# Mutating a helical minibinder against a Lentzea protein

The starting design was a 90-residue minibinder that laid two helices against a helical face of a transcriptional activator domain-containing protein from Lentzea.

Target sequence: MCEAEITEVRARYVHNLLALGELRLVTADPVQAWRLADRALRLEPFEPRGHRLALAAALRARNPQRTAETRARVLDSLRQLGVRPDPATEILLRQSVSS

Starting binder: MSHAERFREFFRFVRAEVASAEEEEEEEEDDDDDDDDAEIDYEAVVSEGSRLISNGLMSKKEVIEVLKEERGDLSPEVFEELIARFAEAD

The two are predicted to dock like this:
Amino acid sequence: MCEAEITEVRARYVHNLLALGELRLVTADPVQAWRLADRALRLEPFEPRGHRLALAAALRARNPQRTAETRARVLDSLRQLGVRPDPATEILLRQSVSS
Amino acid sequence: MSHAERFREFFRFVRAEVASAEEEEEEEEDDDDDDDDAEIDYEAVVSEGSRLISNGLMSKKEVIEVLKEERGDLSPEVFEELIARFAEAD
């Protein structure tokens, strides 16, 4: 399998993981939603949809350690890209700070 | 590459990723709903195969044939459940 086909397959899997994770969050299973987002981010660490899902899921699960780890992971990715978070990600990042 | 070949590679990729994730988990205290957990492991395959069928890019028979050819080490319970998901896609 050539590299272009591997890249396409990985992207499609990531898309499916994130779609499934968003459904899990809606059906009140934030632990599984986070696991799906974590899986997706291991494959595509800079995907904003994955960042938002992981943050929202960690917050919904009310797990402070996981929330802090997820926040750090997202901020590190944004720093590596040299970009600011989009507005939806920024809201979640603010919510992830201990208040 | 045909859609069947692309789906085959997708399924192989997913099996490898699911197997990797399963090696990391502790299983001792979460025994009561194993069926649901097994289904979530392969829901990405169901979603992708269903998309291909709905868009007319593959037939249900072609999807099932790929799953049978690439079954690998899947348990009979997981494999039969996966096949059943597409048998009901009519």

Binder Phe10, Phe13, Val14 and Glu17 on the first helix gathered around target Tyr13. On the second, Ala44 touched the same ring, Ile40 and Glu43 reached target Leu36 and Leu20 respectively, and Glu48 formed a salt bridge with target Arg12. All structures and outcomes here were computed, and none was verified by experiment.

Each trial was built on the best design so far, called the reference. Residues are the binder's unless marked as the target's.

## Trial 1: Glu9 to Ala, Glu48 to Phe

Glu9 lay against target Met1, and Glu48 paired with target Arg12. After these mutations, predicted affinity was far lower. No reliable binding pose emerged, plausibly because the salt bridge was gone.

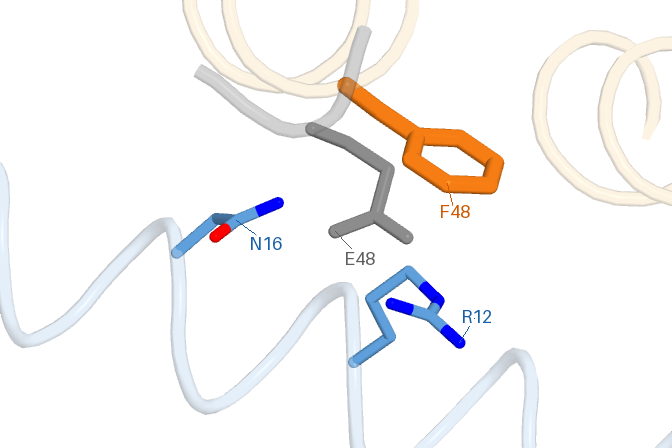
Glu48 to Phe beside target Arg12 and Asn16, with the old side chain gray, the new one orange and target residues blue. These views use one predicted model apiece and draw its polar contacts as dashes; a bond that most other predictions lack is treated as absent in the text.

## Trial 2: Glu9 to Leu

This time only Glu9, the neighbor of target Met1, changed. In this variant, predicted recognition of the target was better, and it became the reference. Leu9 kept the contact, and a nonpolar side chain probably suited methionine better than a carboxylate did.

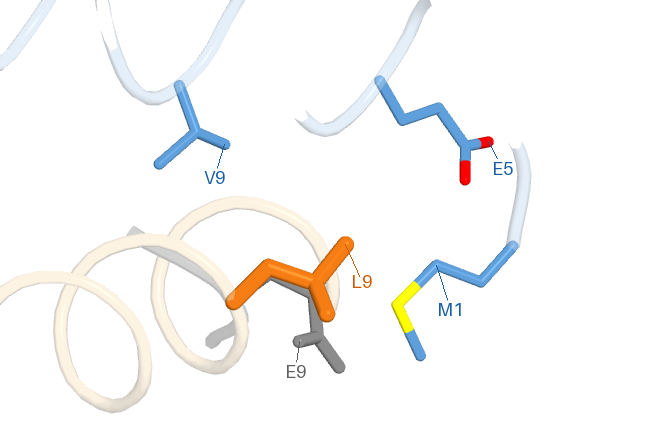
Glu9 to Leu with target Met1, Glu5 and Val9.

## Trial 3: Met1 to Lys, Val14 to Met, Asp41 to Thr

Met1 touched target Glu5 and Val14 touched target Tyr13, while Asp41 hydrogen-bonded to that tyrosine and paired with target Arg39. With these mutations made, binding was expected to be far poorer. The variant had no dependable pose. Losing the aspartate's charge or crowding position 14 could have been responsible.

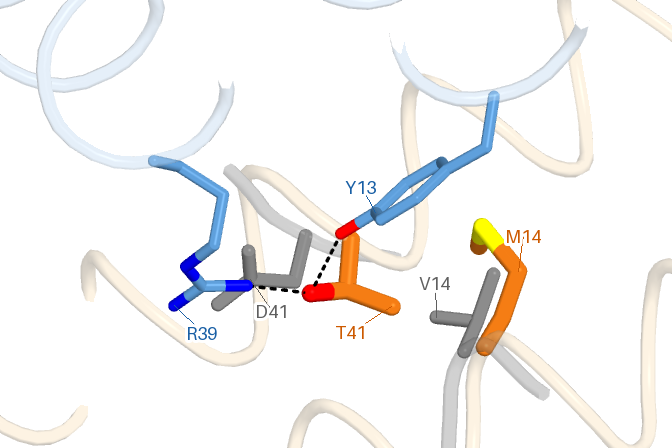
Asp41 to Thr and Val14 to Met with target Tyr13 and Arg39.

## Trial 4: Met1 to Ile, Glu17 to Gln, Glu43 to Trp

Met1 rested on target Glu5 and Glu17 on target Tyr13 and Leu43, while Glu43 grazed target Leu20 and Arg24. After the mutations, computed affinity was lower. Ile1 and Gln17 kept their contacts and Trp43 settled on target Leu20, but Ile40 lost touch with target Arg35. The bulky indole may have shifted the second helix.

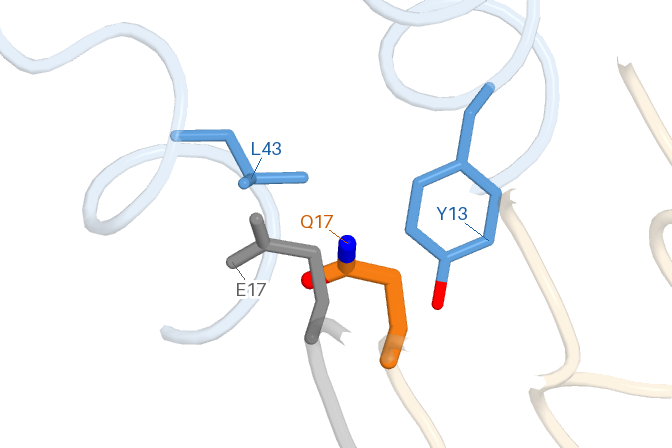
Glu17 to Gln with target Tyr13 and Leu43.

## Trial 5: Arg6 to Met, Phe13 to Tyr, Arg15 to Lys

Arg6 formed a salt bridge with target Glu8, Phe13 nestled among target Val9, Arg10, Tyr13 and Leu43, and Arg15 had no lasting target contact. Modelled recognition was better in this variant, and all three mutations were kept. Met6 lay against target Glu8, and Lys15 stayed off the interface. Binder Tyr13 preserved the ring's packing and added a hydrogen bond to target Arg10, a possible contributor that was not tested alone.

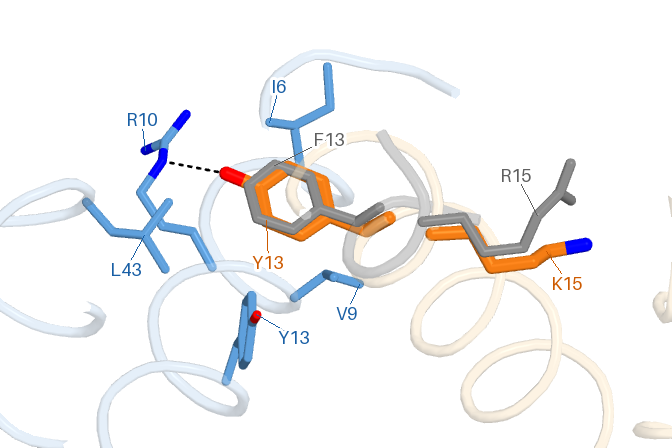
Phe13 to Tyr and Arg15 to Lys with target Val9, Arg10, Tyr13 and Leu43.

## Trial 6: Phe10 to Ile, Val14 to Ile, Arg51 to Met

Phe10 covered target Val9, Arg12 and Tyr13, Val14 touched that tyrosine, and Arg51 sat near the like-charged target Arg12. With these mutations, predicted binding was far poorer. No clear pose remained, perhaps because isoleucine could not replace the broad ring of Phe10.

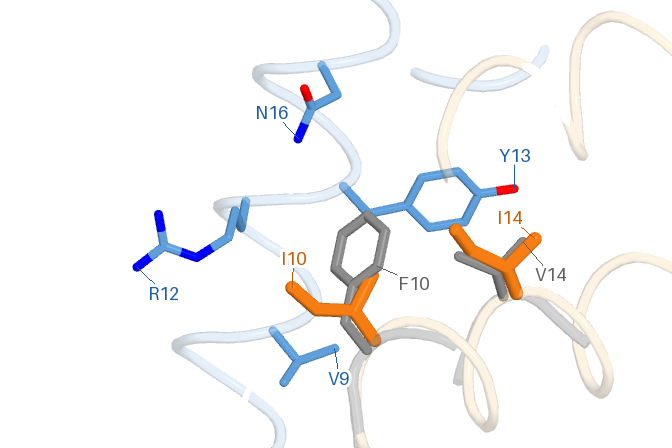
Phe10 to Ile and Val14 to Ile, overlaid on the reference pose, with target Val9, Arg12 and Tyr13.

## Trial 7: Glu25 to Lys, Glu48 to Gln

Glu25 had no regular partner on the target, whereas Glu48 paired with target Arg12 and hydrogen-bonded to target Asn16. After the mutations, predicted affinity was much lower, and the pose was uncertain. Glutamine keeps glutamate's shape without its charge, suggesting that the charge mattered, though Lys25 may also have hurt near this arginine-rich face.

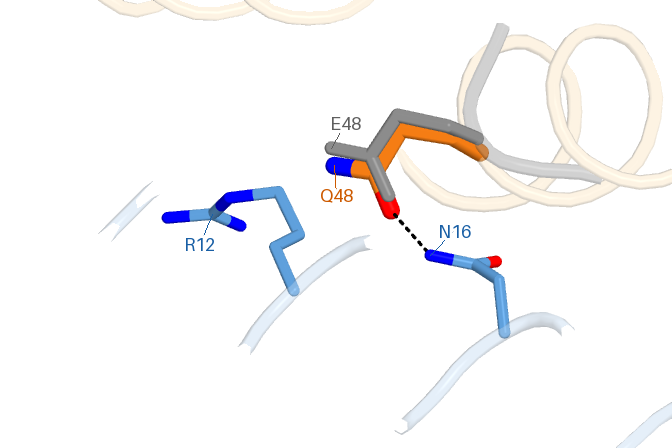
Glu48 to Gln with target Arg12 and Asn16.

## Trial 8: Phe10 to Trp, Asp37 to Ser

Phe10 sat among target Val9, Arg12 and Tyr13, and Asp37 formed a salt bridge with target Arg35. In this variant, computed recognition was far poorer, with no trustworthy pose. The indole may have been too large, and serine could not supply the ion pair.

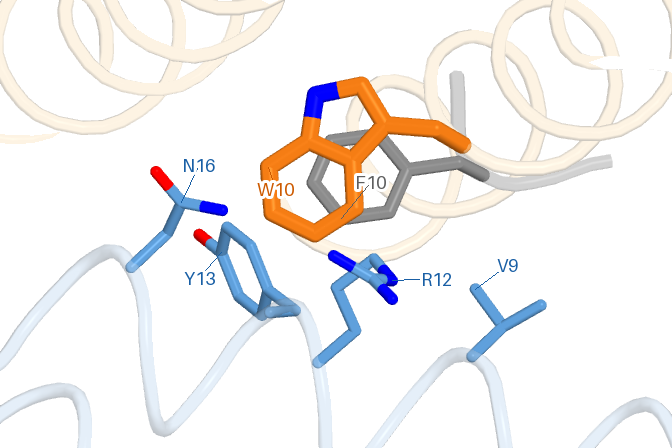
Phe10 to Trp with target Val9, Arg12, Tyr13 and Asn16.

## Trial 9: Tyr13 to Trp, Asp36 to Met, Asp37 to Glu

Binder Tyr13 hydrogen-bonded to target Arg10, the loop residue Asp36 brushed target Gln32, and Asp37 paired with target Arg35. With these mutations made, binding was expected to be much poorer. The binder could not be placed reliably. Tryptophan may have fitted the tyrosine's site badly, or the longer Glu37 misaligned its charge.

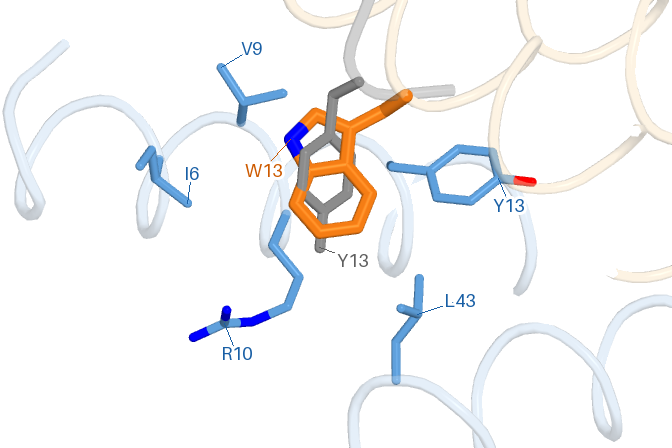
Binder Tyr13 to Trp with target Val9, Arg10, Tyr13 and Leu43.

## Trial 10: Val14 to Ile, Glu48 to Leu, Arg51 to Lys

Val14 touched target Tyr13, Glu48 held target Arg12 and Asn16, and Arg51 lay near that arginine. After the mutations, modelled affinity was far lower, with no settled pose. Leucine could make neither polar bond, which probably left Lys51 facing an uncompensated positive charge.

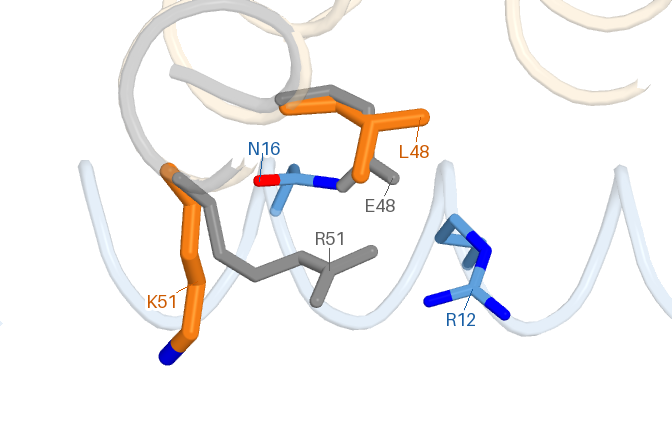
Glu48 to Leu and Arg51 to Lys, overlaid on the reference pose, with target Arg12 and Asn16.

## Trial 11: Phe10 to Ala, Tyr13 to Arg

Both binder rings pressed against target Val9 and Tyr13. In this variant, predicted recognition was far poorer, and no pose was convincing. Ala10 likely left a cavity, while Arg13 would have brought positive charge toward target Arg10.

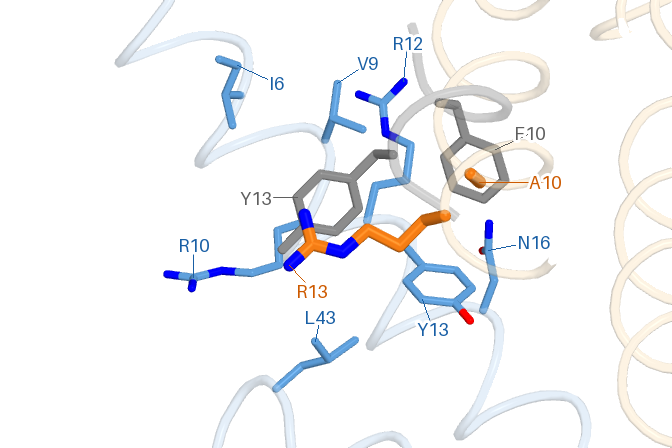
Binder Tyr13 to Arg and Phe10 to Ala with target Val9, Arg10, Arg12 and Tyr13.

## Trial 12: Val14 to Ala, Ser47 to Ala

Val14 touched target Tyr13, while Ser47 hydrogen-bonded to target Asn16 and leaned on target Leu20. With both mutations made, binding was expected to be far poorer. No reliable pose was found. Alanine lacks the hydrogen-bonding hydroxyl, but the contacts alone did not explain so large a drop.

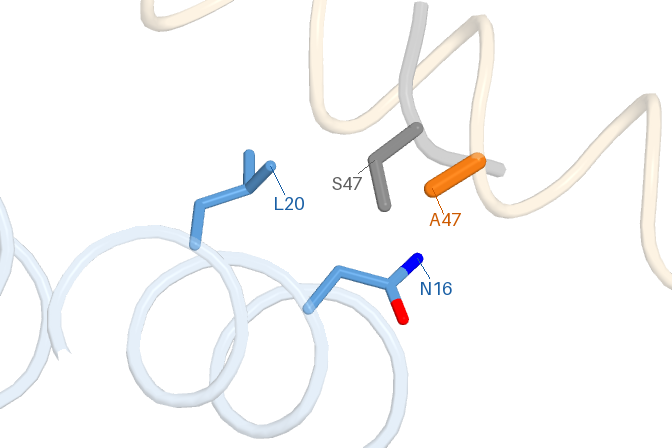
Ser47 to Ala with target Asn16 and Leu20.

## Trial 13: Glu17 to Gln, Arg51 to Tyr

Glu17 lay on target Tyr13 and Leu43, and Arg51 still faced target Arg12. After these mutations, predicted affinity was higher, giving a new reference. Gln17 kept only the tyrosine contact, Tyr51 grazed target Arg12, and Glu48 lost its packing on that arginine but kept the salt bridge. Relief of charge repulsion at position 51 was a plausible reason, although neither mutation was tried alone.

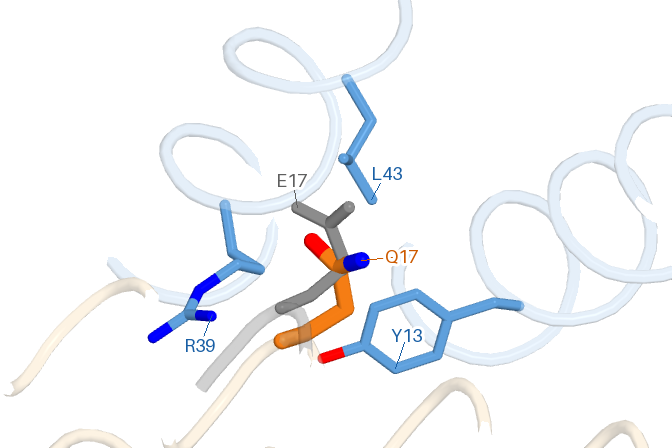
Glu17 to Gln with target Tyr13, Arg39 and Leu43.

## Trial 14: Ala44 to Val, Ser47 to Gly

Ala44 touched only target Tyr13, and Ser47 hydrogen-bonded to target Asn16. In this variant, modelled recognition was better, and both mutations carried forward. Val44 reached target Tyr13, Asn16 and Leu17, while Gly47 only skimmed target Asn16 and Phe10 lost contact with target Val9. Fuller packing by valine may have outweighed the serine's hydrogen bond, which was evidently dispensable here.

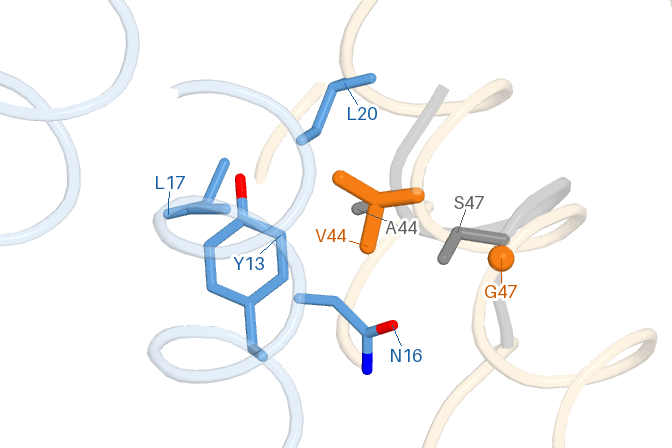
Ala44 to Val and Ser47 to Gly with target Tyr13, Asn16, Leu17 and Leu20.

## Trial 15: Leu9 to Tyr, Tyr13 to Trp, Glu27 to Pro

Leu9 touched target Met1 and Glu5, binder Tyr13 touched target Val9, Arg10 and Tyr13, and Glu27 had no stable target contact. With these mutations, predicted binding was far poorer. Tyr9 lost target Glu5, and Trp13 traded target Arg10 for target Leu43. Pro27 stayed off the interface but may have disrupted the first helix.

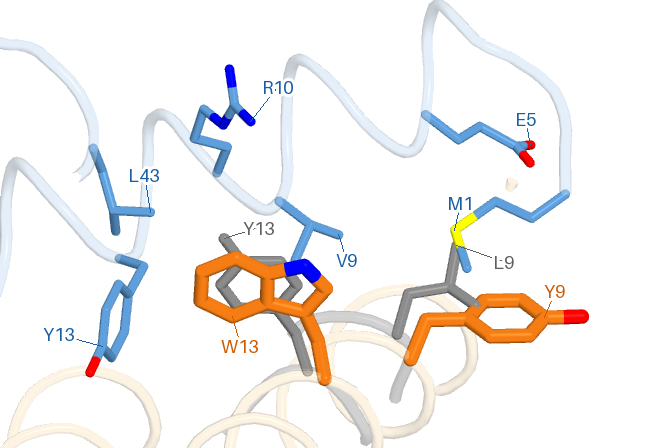
Binder Tyr13 to Trp and Leu9 to Tyr with target Met1, Glu5, Arg10 and Leu43.

## Trial 16: Met1 to Ala, Ile40 to Leu

Met1 rested on target Glu5 and Ile40 on target Leu36. After the mutations, computed affinity was about the same, so the reference stood. Ala1 hardly reached target Glu5, and Leu40 kept the leucine contact, suggesting that either isomer served there.

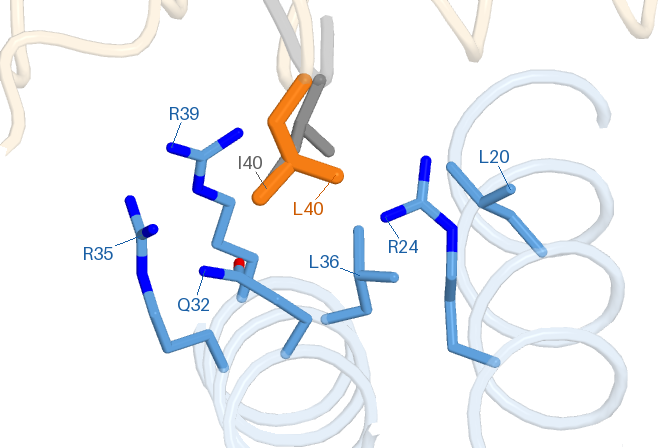
Ile40 to Leu with target Gln32, Arg35 and Leu36.

## Trial 17: Met1 to Ala, Val14 to Ala, Val18 to Ile

Met1 touched target Glu5, Val14 touched target Tyr13, and Val18 made no consistent target contact. Predicted recognition was better in this variant, which became the reference. Ala1 grazed target Glu5, Ala14 still met the tyrosine, and Ile18 stayed off the interface. Met6 gained contact with target Glu5, and Glu24 gained a salt bridge with target Arg42, perhaps because the first helix resettled. Ala14 had also appeared in trial 12, so its company seemed to matter.

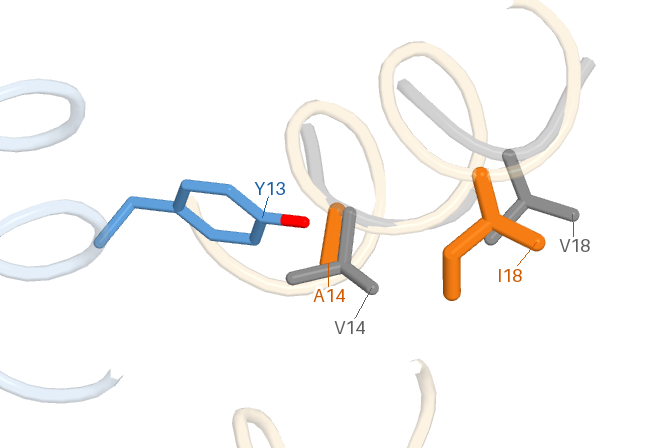
Val14 to Ala and Val18 to Ile with target Tyr13.

## Trial 18: Tyr13 to Ala, Ile40 to Met, Glu48 to Tyr

Binder Tyr13 covered target Val9, Arg10 and Tyr13, Ile40 touched target Gln32 and Leu36, and Glu48 held target Arg12 and Asn16. With these mutations made, binding was expected to be far poorer. No dependable pose remained, probably because each helix lost an anchor.

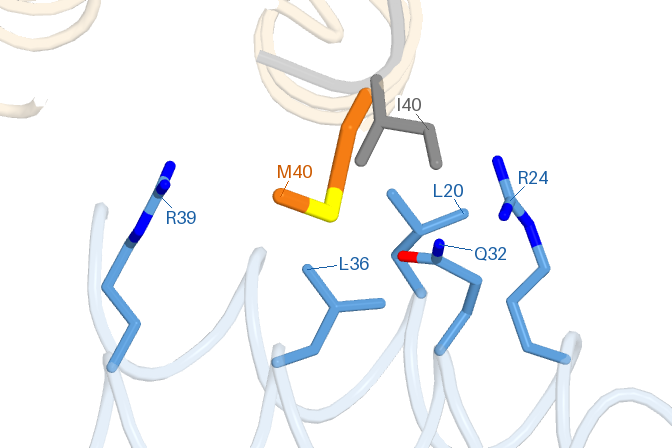
Ile40 to Met with target Leu20, Gln32 and Leu36.

## Trial 19: Glu24 to Gln, Glu48 to Asp

Glu24 paired with target Arg42, while Glu48 paired with target Arg12 and hydrogen-bonded to target Asn16. After the mutations, predicted affinity was far lower. Gln24 lost its salt bridge. Asp48 kept both partners but lost the packing on the arginine and a backbone hydrogen bond to the asparagine. Asp48 and Phe10 now rested against target Asn16, while Tyr51 left target Arg12 and Met6 left target Glu5. Both the missing charge and the shorter reach may have contributed.

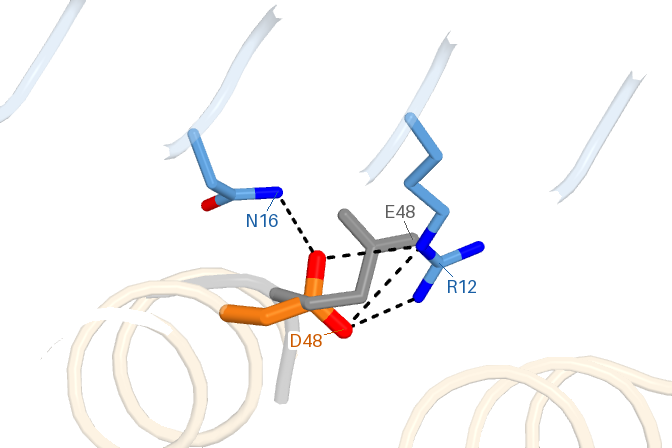
Glu48 to Asp with target Arg12 and Asn16.

## The final design and what this target wants

The best design came from trial 17, with a confidently modelled interface and far better predicted binding than the start. It combined the mutations of trials 2, 5, 13, 14 and 17.

Final binder: ASHAEMFRLFFRYAKAQIASAEEEEEEEEDDDDDDDDAEIDYEVVVGEGSYLISNGLMSKKEVIEVLKEERGDLSPEVFEELIARFAEAD

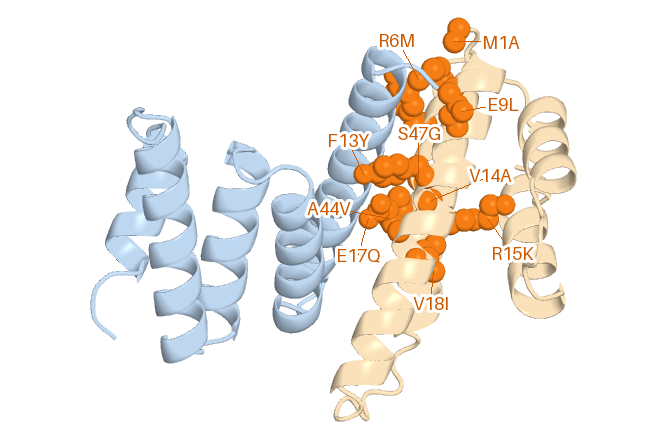
The final complex, with the target pale blue, the binder pale orange and side chains that differ from the start as orange spheres.

The predictions favored close packing around target Tyr13, supplied by aromatic Phe10 and Tyr13, compact Ala14 and Val44, and neutral Gln17. At the edges they favored nonpolar Met6 and Leu9 near the target's N-terminus, and Ile or Leu at position 40 against target Leu36.

They also favored acids opposite the target's arginines: Glu48 for target Arg12 and its neighbor Asn16, and Glu24, Asp37 and Asp41 for target Arg42, Arg35 and Arg39 respectively. Uncharged Tyr51 suited the space beside target Arg12.

They argued against replacing Glu48 or Phe10, putting Trp, Arg or Ala at position 13, or removing the salt-bridging acids. Every such variant fared far worse in prediction, although each carried other mutations, so the repeated patterns were better evidence than any single trial.